SLD5 is one of the four subunits of GINS, a complex that eukaryotic cells need to replicate their DNA. The target here was SLD5 from the liver fluke Opisthorchis felineus, and the sequence may cover only one domain of it.

Target sequence: MDAPVAPDLEEIIGGSDEENEADTELLTPAELLKRLVKVWQNEKVAPELLGAHPDLLSLVQDETDRLEAQAKSLPAGDLRAQIKRLQVERIRYMITDYMRTRISKVEQFAEHILAEERARPDTESPHLTAEEFLFTKSYTNSIKEYLKSVIVSRLPANMQTVKDEDLGRLLQA

The site was built mostly from helices. One part held E25, P54, D55, S58, L59 and D62; another held E117, R118, A130, E131, F133, L134 and K137. A loop with D122, E124, P126, L128 and T129 lay alongside, and D164 sat at one edge. Acidic residues were plentiful, R118 and K137 supplied positive charge, and L59, A130, F133 and L134 offered greasy surface.

The binder was a 76-residue minibinder with three helices, the first two of which faced the target.

Starting binder: NDDDDDEDEMDEEYLIRFLERNLRKARRNPSLAKMILARAIRVARLILRAGPSPESSRRIRPILREAEEMAAALSQ

Predicted structure:
Amino acid sequence: MDAPVAPDLEEIIGGSDEENEADTELLTPAELLKRLVKVWQNEKVAPELLGAHPDLLSLVQDETDRLEAQAKSLPAGDLRAQIKRLQVERIRYMITDYMRTRISKVEQFAEHILAEERARPDTESPHLTAEEFLFTKSYTNSIKEYLKSVIVSRLPANMQTVKDEDLGRLLQA
Amino acid sequence: NDDDDDEDEMDEEYLIRFLERNLRKARRNPSLAKMILARAIRVARLILRAGPSPESSRRIRPILREAEEMAAALSQ
Repeated sequence: MDAPVAPDLEEIIGGSDEENEADTELLTPAELLKRLVKVWQNEKVAPELLGAHPDLLSLVQDETDRLEAQAKSLPAGDLRAQIKRLQVERIRYMITDYMRTRISKVEQFAEHILAEERARPDTESPHLTAEEFLFTKSYTNSIKEYLKSVIVSRLPANMQTVKDEDLGRLLQA
Repeated sequence: NDDDDDEDEMDEEYLIRFLERNLRKARRNPSLAKMILARAIRVARLILRAGPSPESSRRIRPILREAEEMAAALSQ
């Protein structure tokens, strides 16, 4: 599915002044969107789940809501309102596609991602948001319970006591 | 079973530390506090809905209450 063609986001959000890599809270709206595009593109091409950016996404969502409100405050048919709505659609597409990419990786590599996150030192930035962590844990538990019921029901009665470790090996075969 | 309970306890501790970090970040960043607190409140409610241990619930509920109070103060 093709993304809509949109005007230059930097002109809609604000200036394009060059800035140092700084705390996300210090970035202008144009710099926030540049960062979102980079984060989105990196996540799409990387085979592994990359670090989480919850503050960036929240700030971009805030700016998107502001843009949408500005568009609604303008008269019907105003070209400026149409430009703002197109920018809103593009930003929301990027956020949605970014999140879909992350969820797809979680579904493919859930056990590995959880193990890495559990082992991650507190000094490193998390790779899962709390919501993603809870989803990933629930997803793996559901898969384990389903596979236990399917595999155990196919064994003779004397073998229906299977440890989780052994179940993992059976699933890899 | 015993392995699942130990994992749940470690995971709940991980999430509680996440909430505590978010409260500290909100205190240090007044311009972002409203956004950070809204996220912490949402996450705390999600954890409680998932049915954590009673010990974890006793730790999370005060954190949620503090986040709600801090968020309410910003609306004043």

Every structure and every outcome described here was computed; nothing was measured at the bench. Each mutant was compared with the current lead, which at first was the starting binder.

The first mutant carried two swaps on binder helix 1, D to E at position 11 and F to A at position 18. Predicted affinity was far lower, and the lead stayed as it was. D11 had paired with target R118 and K137; E11 still lay against F133 and K137 but lost both salt bridges. A18 no longer reached A130, probably because its side chain is so small. The two losses can't be weighed separately.

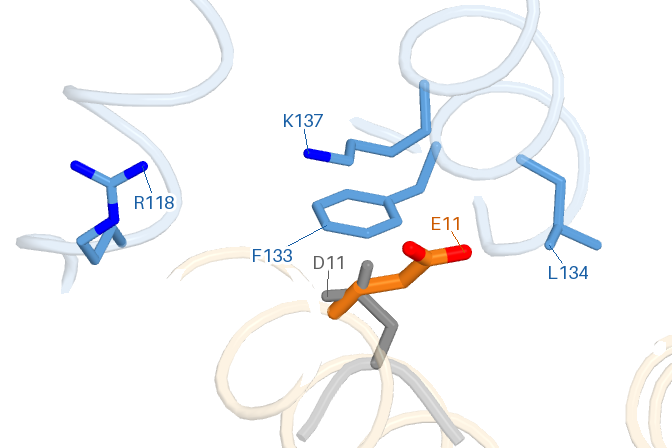
Binder D11E, with the old side chain gray, the new one orange and target residues R118, F133, L134 and K137 blue. Only one of the repeated predictions is pictured each time, with dashes for its possible hydrogen bonds; a bond that most other predictions lack is treated as absent in the text.

The next mutant combined Y to H at position 14, L to Y at 15 and L to I at 46. It was predicted to bind far worse and was dropped. H14 kept its packing on E117 and F133 but lost the hydrogen bond to E117. Y15 still met F133 and L134 but no longer A130, perhaps because the bulkier, more polar ring suited that greasy spot less well. Position 46 made only slight contact either way.

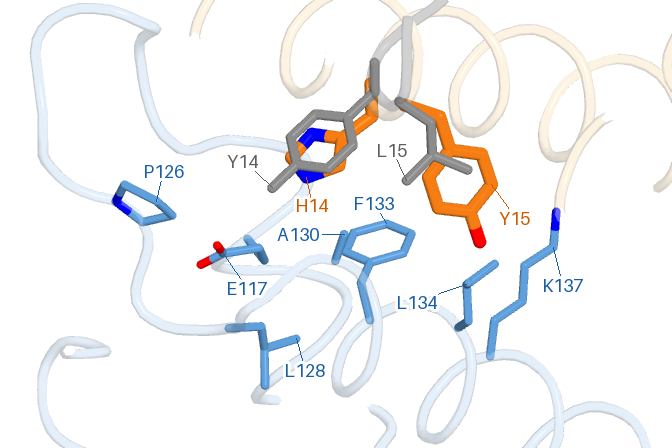
Binder Y14H and L15Y beside target residues E117, A130, F133 and L134.

Another mutant took F to Y at position 18, S to G at 31 and R to N at 39. This set was favored by the calculation and became the current lead. F18 had rested on A130 alone; Y18 also covered P126 and T129 and hydrogen-bonded to the backbone of A130, which its added hydroxyl plausibly allowed. The backbone of G31 bonded to E25. N39 gave up R39's salt bridge with D55 for a hydrogen bond to S58. The gain belonged to the set, not to any one swap.

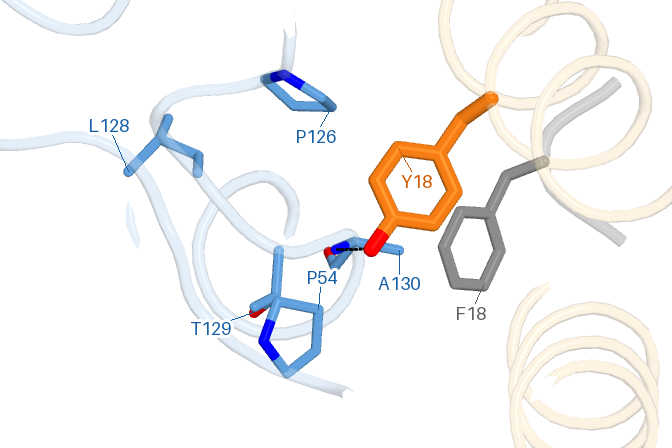
Binder F18Y near target residues P126, T129 and A130.

On that lead, E to D at position 7, N to D at 29 and L to K at 32 were tried together. Predicted affinity fell sharply, so the lead was kept. D7 lost the salt bridge with R118, and K32 lost all steady contact where L32 had covered E25 and L59. A charged side chain is likely a poor match for greasy L59. Position 29 had little contact before and none after.

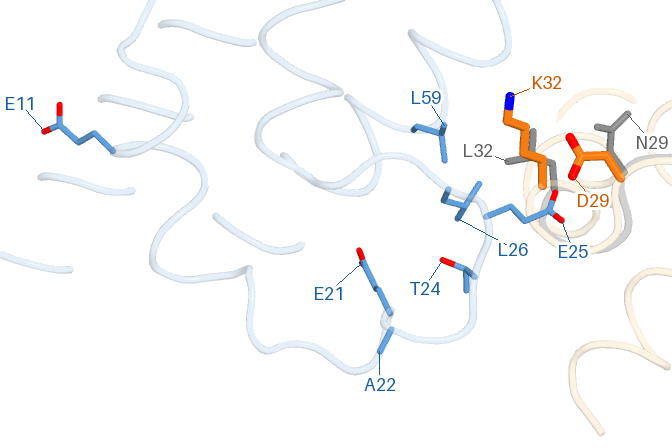
Binder N29D and L32K near target residues A22, E25 and L59.

Then came E to Q at position 7 with A to S at 38. The pair was predicted to boost binding, and it was carried forward. Q7 exchanged the salt bridge with R118 for packing against the same residue, while position 38 touched nothing before or after. The contacts don't explain why losing a charge pair should help.

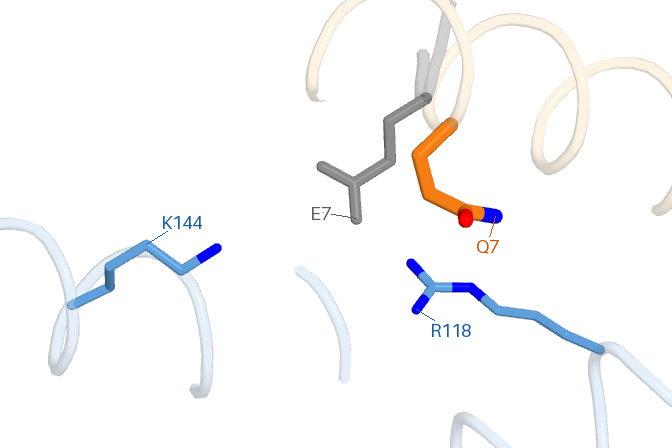
Binder E7Q near target residue R118.

The following mutant changed N to Q at position 39 and V to A at 43. Predicted affinity was essentially unchanged, and the lead stayed. Q39 left S58 and instead packed on P54 and bonded to its backbone. A43 made only faint contact with A130, where V43 had packed, as expected from a smaller side chain.

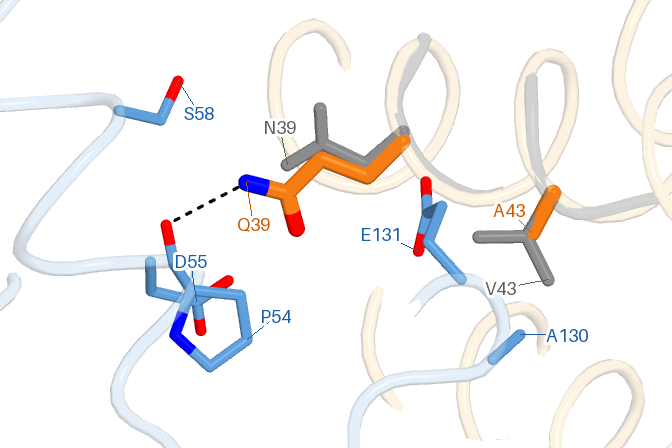
Binder N39Q and V43A near target residues P54, S58, A130 and E131.

N to H at position 1 and R to F at 42 were tested next. The double mutant was predicted to bind worse and went no further. N1 had hydrogen-bonded to D164, and H1 found no steady partner. F42 still lay against E131 but, having no charge, could not replace R42's salt bridge. A new salt bridge between binder R21 and D122 did not make up the difference.

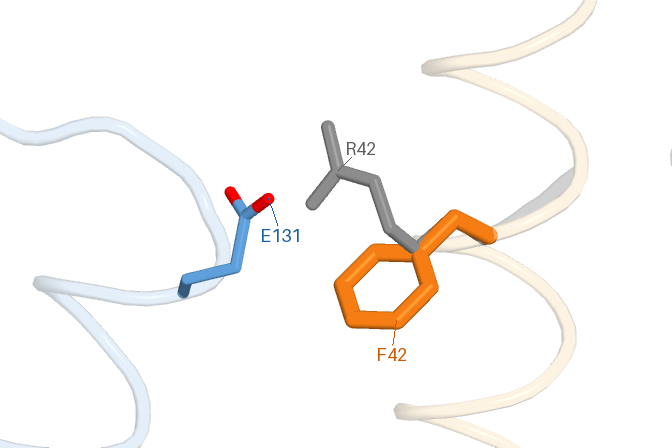
Binder R42F beside target residue E131.

A further mutant carried Y to M at position 18 and M to K at 35. It was disfavored by the calculation, and the lead held. M18 kept P126 and A130 but lost T129 and the hydrogen bond to the A130 backbone, which its side chain is poorly suited to make. K35 left D55, S58 and L59 for a salt bridge with D62. That new charge pair did not rescue the mutant.

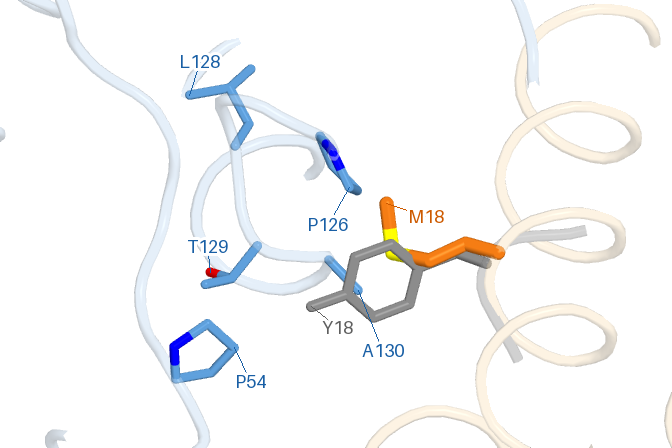
Binder Y18M near target residues P126, T129 and A130.

Two swaps to valine followed, R to V at position 21 and L to V at 32. Together they were predicted to diminish binding, and neither was kept. R21 had packed on P126, whereas V21 only grazed D122. V32 contacted E25 but not L59, perhaps because it is shorter than leucine.

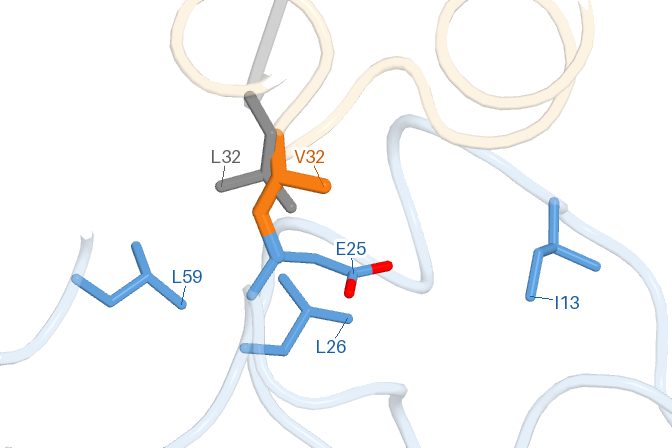
Binder L32V near target residues E25 and L59.

The next mutant altered three positions facing away from the target: E to L at 9, S to A at 57 and E to R at 69. Predicted affinity held level, and the lead was unchanged. None of the three had a steady target contact before or after, which fits the flat result.

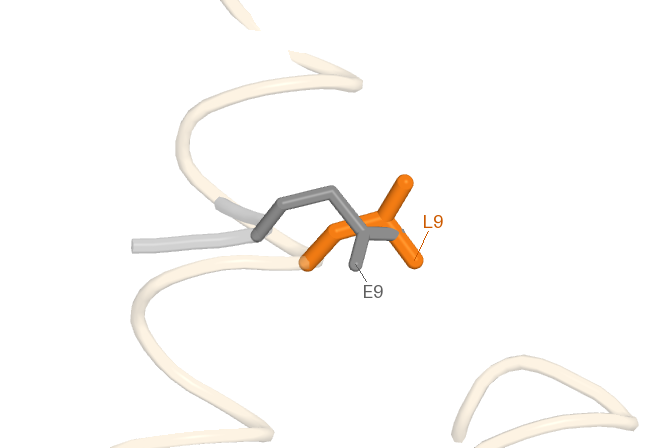
Binder E9L, with no target residue close enough to be drawn.

Position 7 came up again, Q to D, together with N to K at 29. Predicted affinity was lower, and the swaps were dropped. D7 only brushed R118 and K137, where Q7 had packed on R118; its shorter side chain may be the reason. K29 settled on A22, and M10 picked up R118, but neither contact offset the deficit.

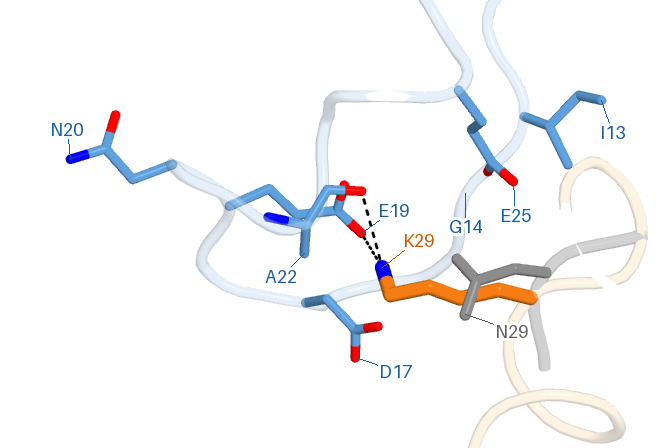
Binder N29K near target residues A22 and E25.

Another pair was E to D at position 12 and Y to R at 18. It came out on a par with the lead, which was retained. Position 12 had no steady contact in either form. R18 still packed on P126 and T129, and it hydrogen-bonded to the backbone of L128 instead of A130. Both side chains are long and polar enough to reach this loop, which may be why the exchange was tolerated.

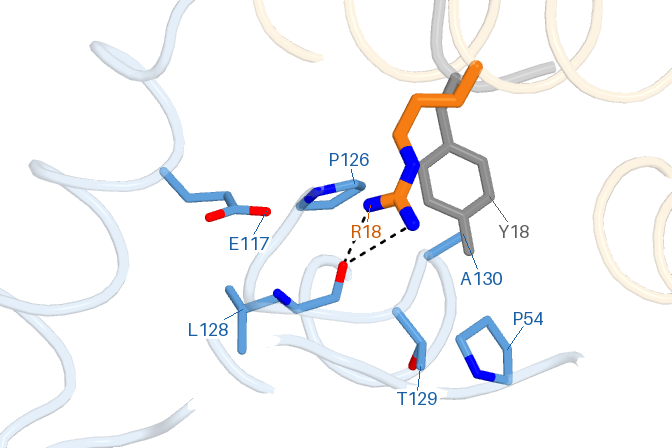
Binder Y18R near target residues P126, L128, T129 and A130.

One mutant put back two starting residues, with Q to E at position 7 and N to R at 39. It was predicted to bind worse, and the lead stood. E7 regained its salt bridge with R118 and R39 its salt bridge with D55, while N39's bond to S58 and N1's bond to D164 disappeared. On contacts alone, two added charge pairs might have looked like a gain, so the result is not well explained.

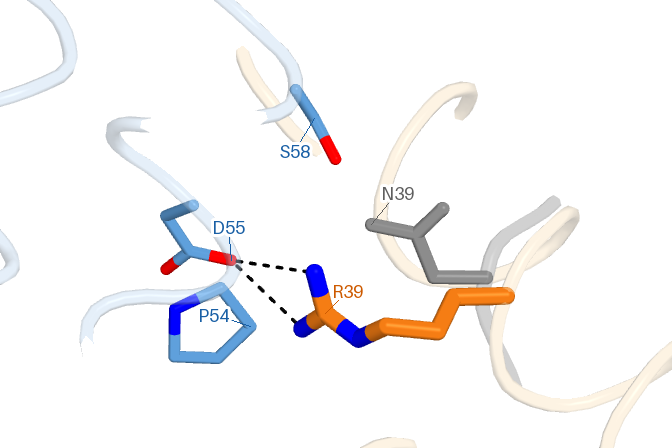
Binder N39R near target residues P54, D55 and S58.

M to V at position 35 was then paired with V to A at 43. Predicted affinity rose, and this mutant became the current lead. V35 kept D55 and L59 but released S58, and A43 again had only faint contact with A130. N39 gained a hydrogen bond to the P54 backbone. Smaller side chains may have let the helix settle better, though the contacts don't prove it.

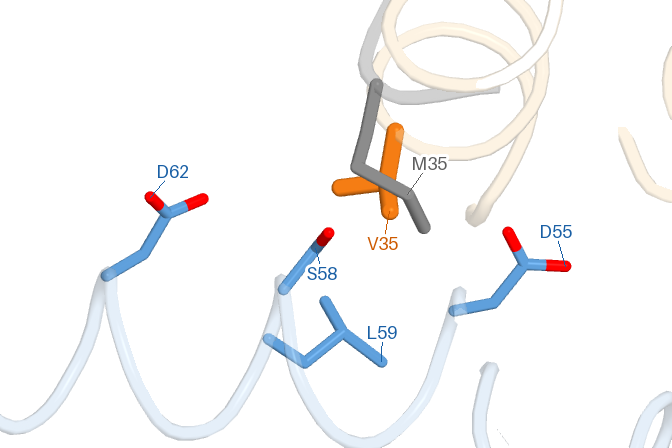
Binder M35V near target residues D55, S58 and L59.

With the new lead, D to N at position 4 and K to Y at 25 were tried. The calculation saw no real difference, and the lead was kept. N4 hydrogen-bonded to D164, where D4 had placed like charge nearby. Y25, which is uncharged, lost K25's salt bridge with D55. One change may have balanced the other.

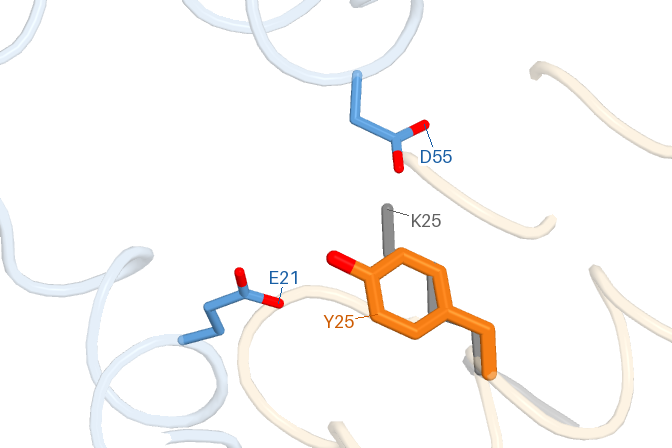
Binder K25Y near target residue D55.

The last mutant joined D to W at position 11, L to K at 15 and N to D at 39. It was predicted to bind far worse and was rejected. W11 touched more residues, L114 and E117 among them, but lost the salt bridges with R118 and K137. K15 kept only F133, and D39 brought negative charge close to D55. Any of these could have contributed.

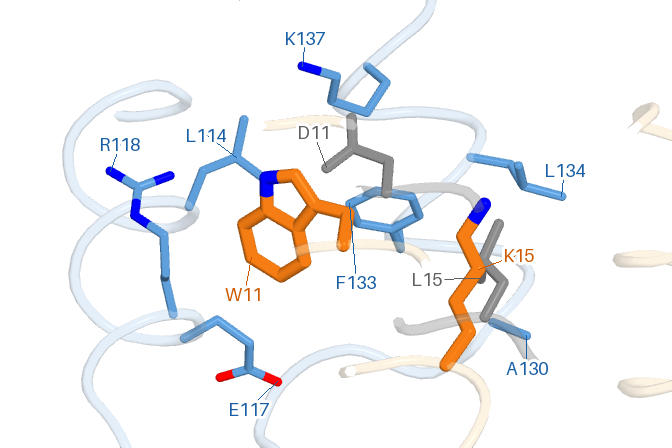
Binder D11W and L15K near target residues R118, A130, F133, L134 and K137.

The best design overall was therefore the mutant with V35 and A43, which also carried Q7, Y18, G31, S38 and N39. Its predicted affinity was far higher than the starting binder's, and its modelled interface was confident.

Final binder: NDDDDDQDEMDEEYLIRYLERNLRKARRNPGLAKVILSNAIRAARLILRAGPSPESSRRIRPILREAEEMAAALSQ

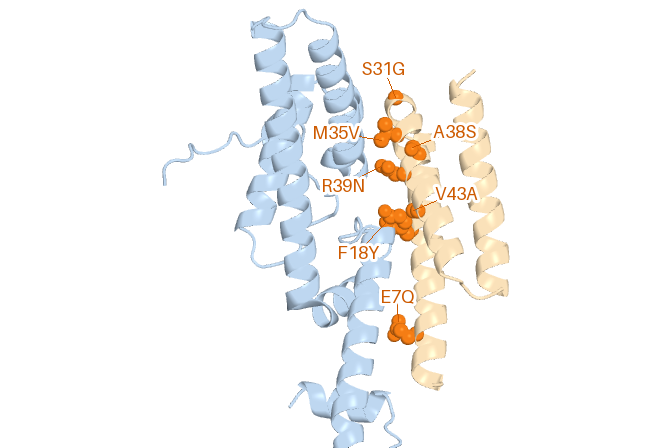
The whole final complex, with the target pale blue, the binder pale orange and the side chains that differ from the start shown as orange spheres.

What the predictions favor is a binder that matches this site's charges and covers its greasy patches. On helix 1, position 11 wants a D to pair with R118 and K137; E and W both lost those bridges in mutants that fell far behind. Position 15 wants a leucine over A130, F133 and L134, not Y or K. Position 18 wants a long side chain that can both pack on the P126 loop and hydrogen-bond to its backbone: Y served, R was tolerated, and M appeared in a weaker mutant. Position 7 did better with Q than with E or D, for reasons the contacts leave open.

On helix 2, leucine at 32 suits L59, with K and V both found in weaker mutants. Position 35 favors a modest greasy residue such as V over K. Position 39 favors a neutral polar residue, N or possibly Q, over R or D, and R42 is worth keeping opposite E131. Extra acid near D55 and lost greasy contacts are best avoided, and a new salt bridge should not be assumed to help. Most swaps were tested in company, so these preferences are leads to test singly, not settled rules.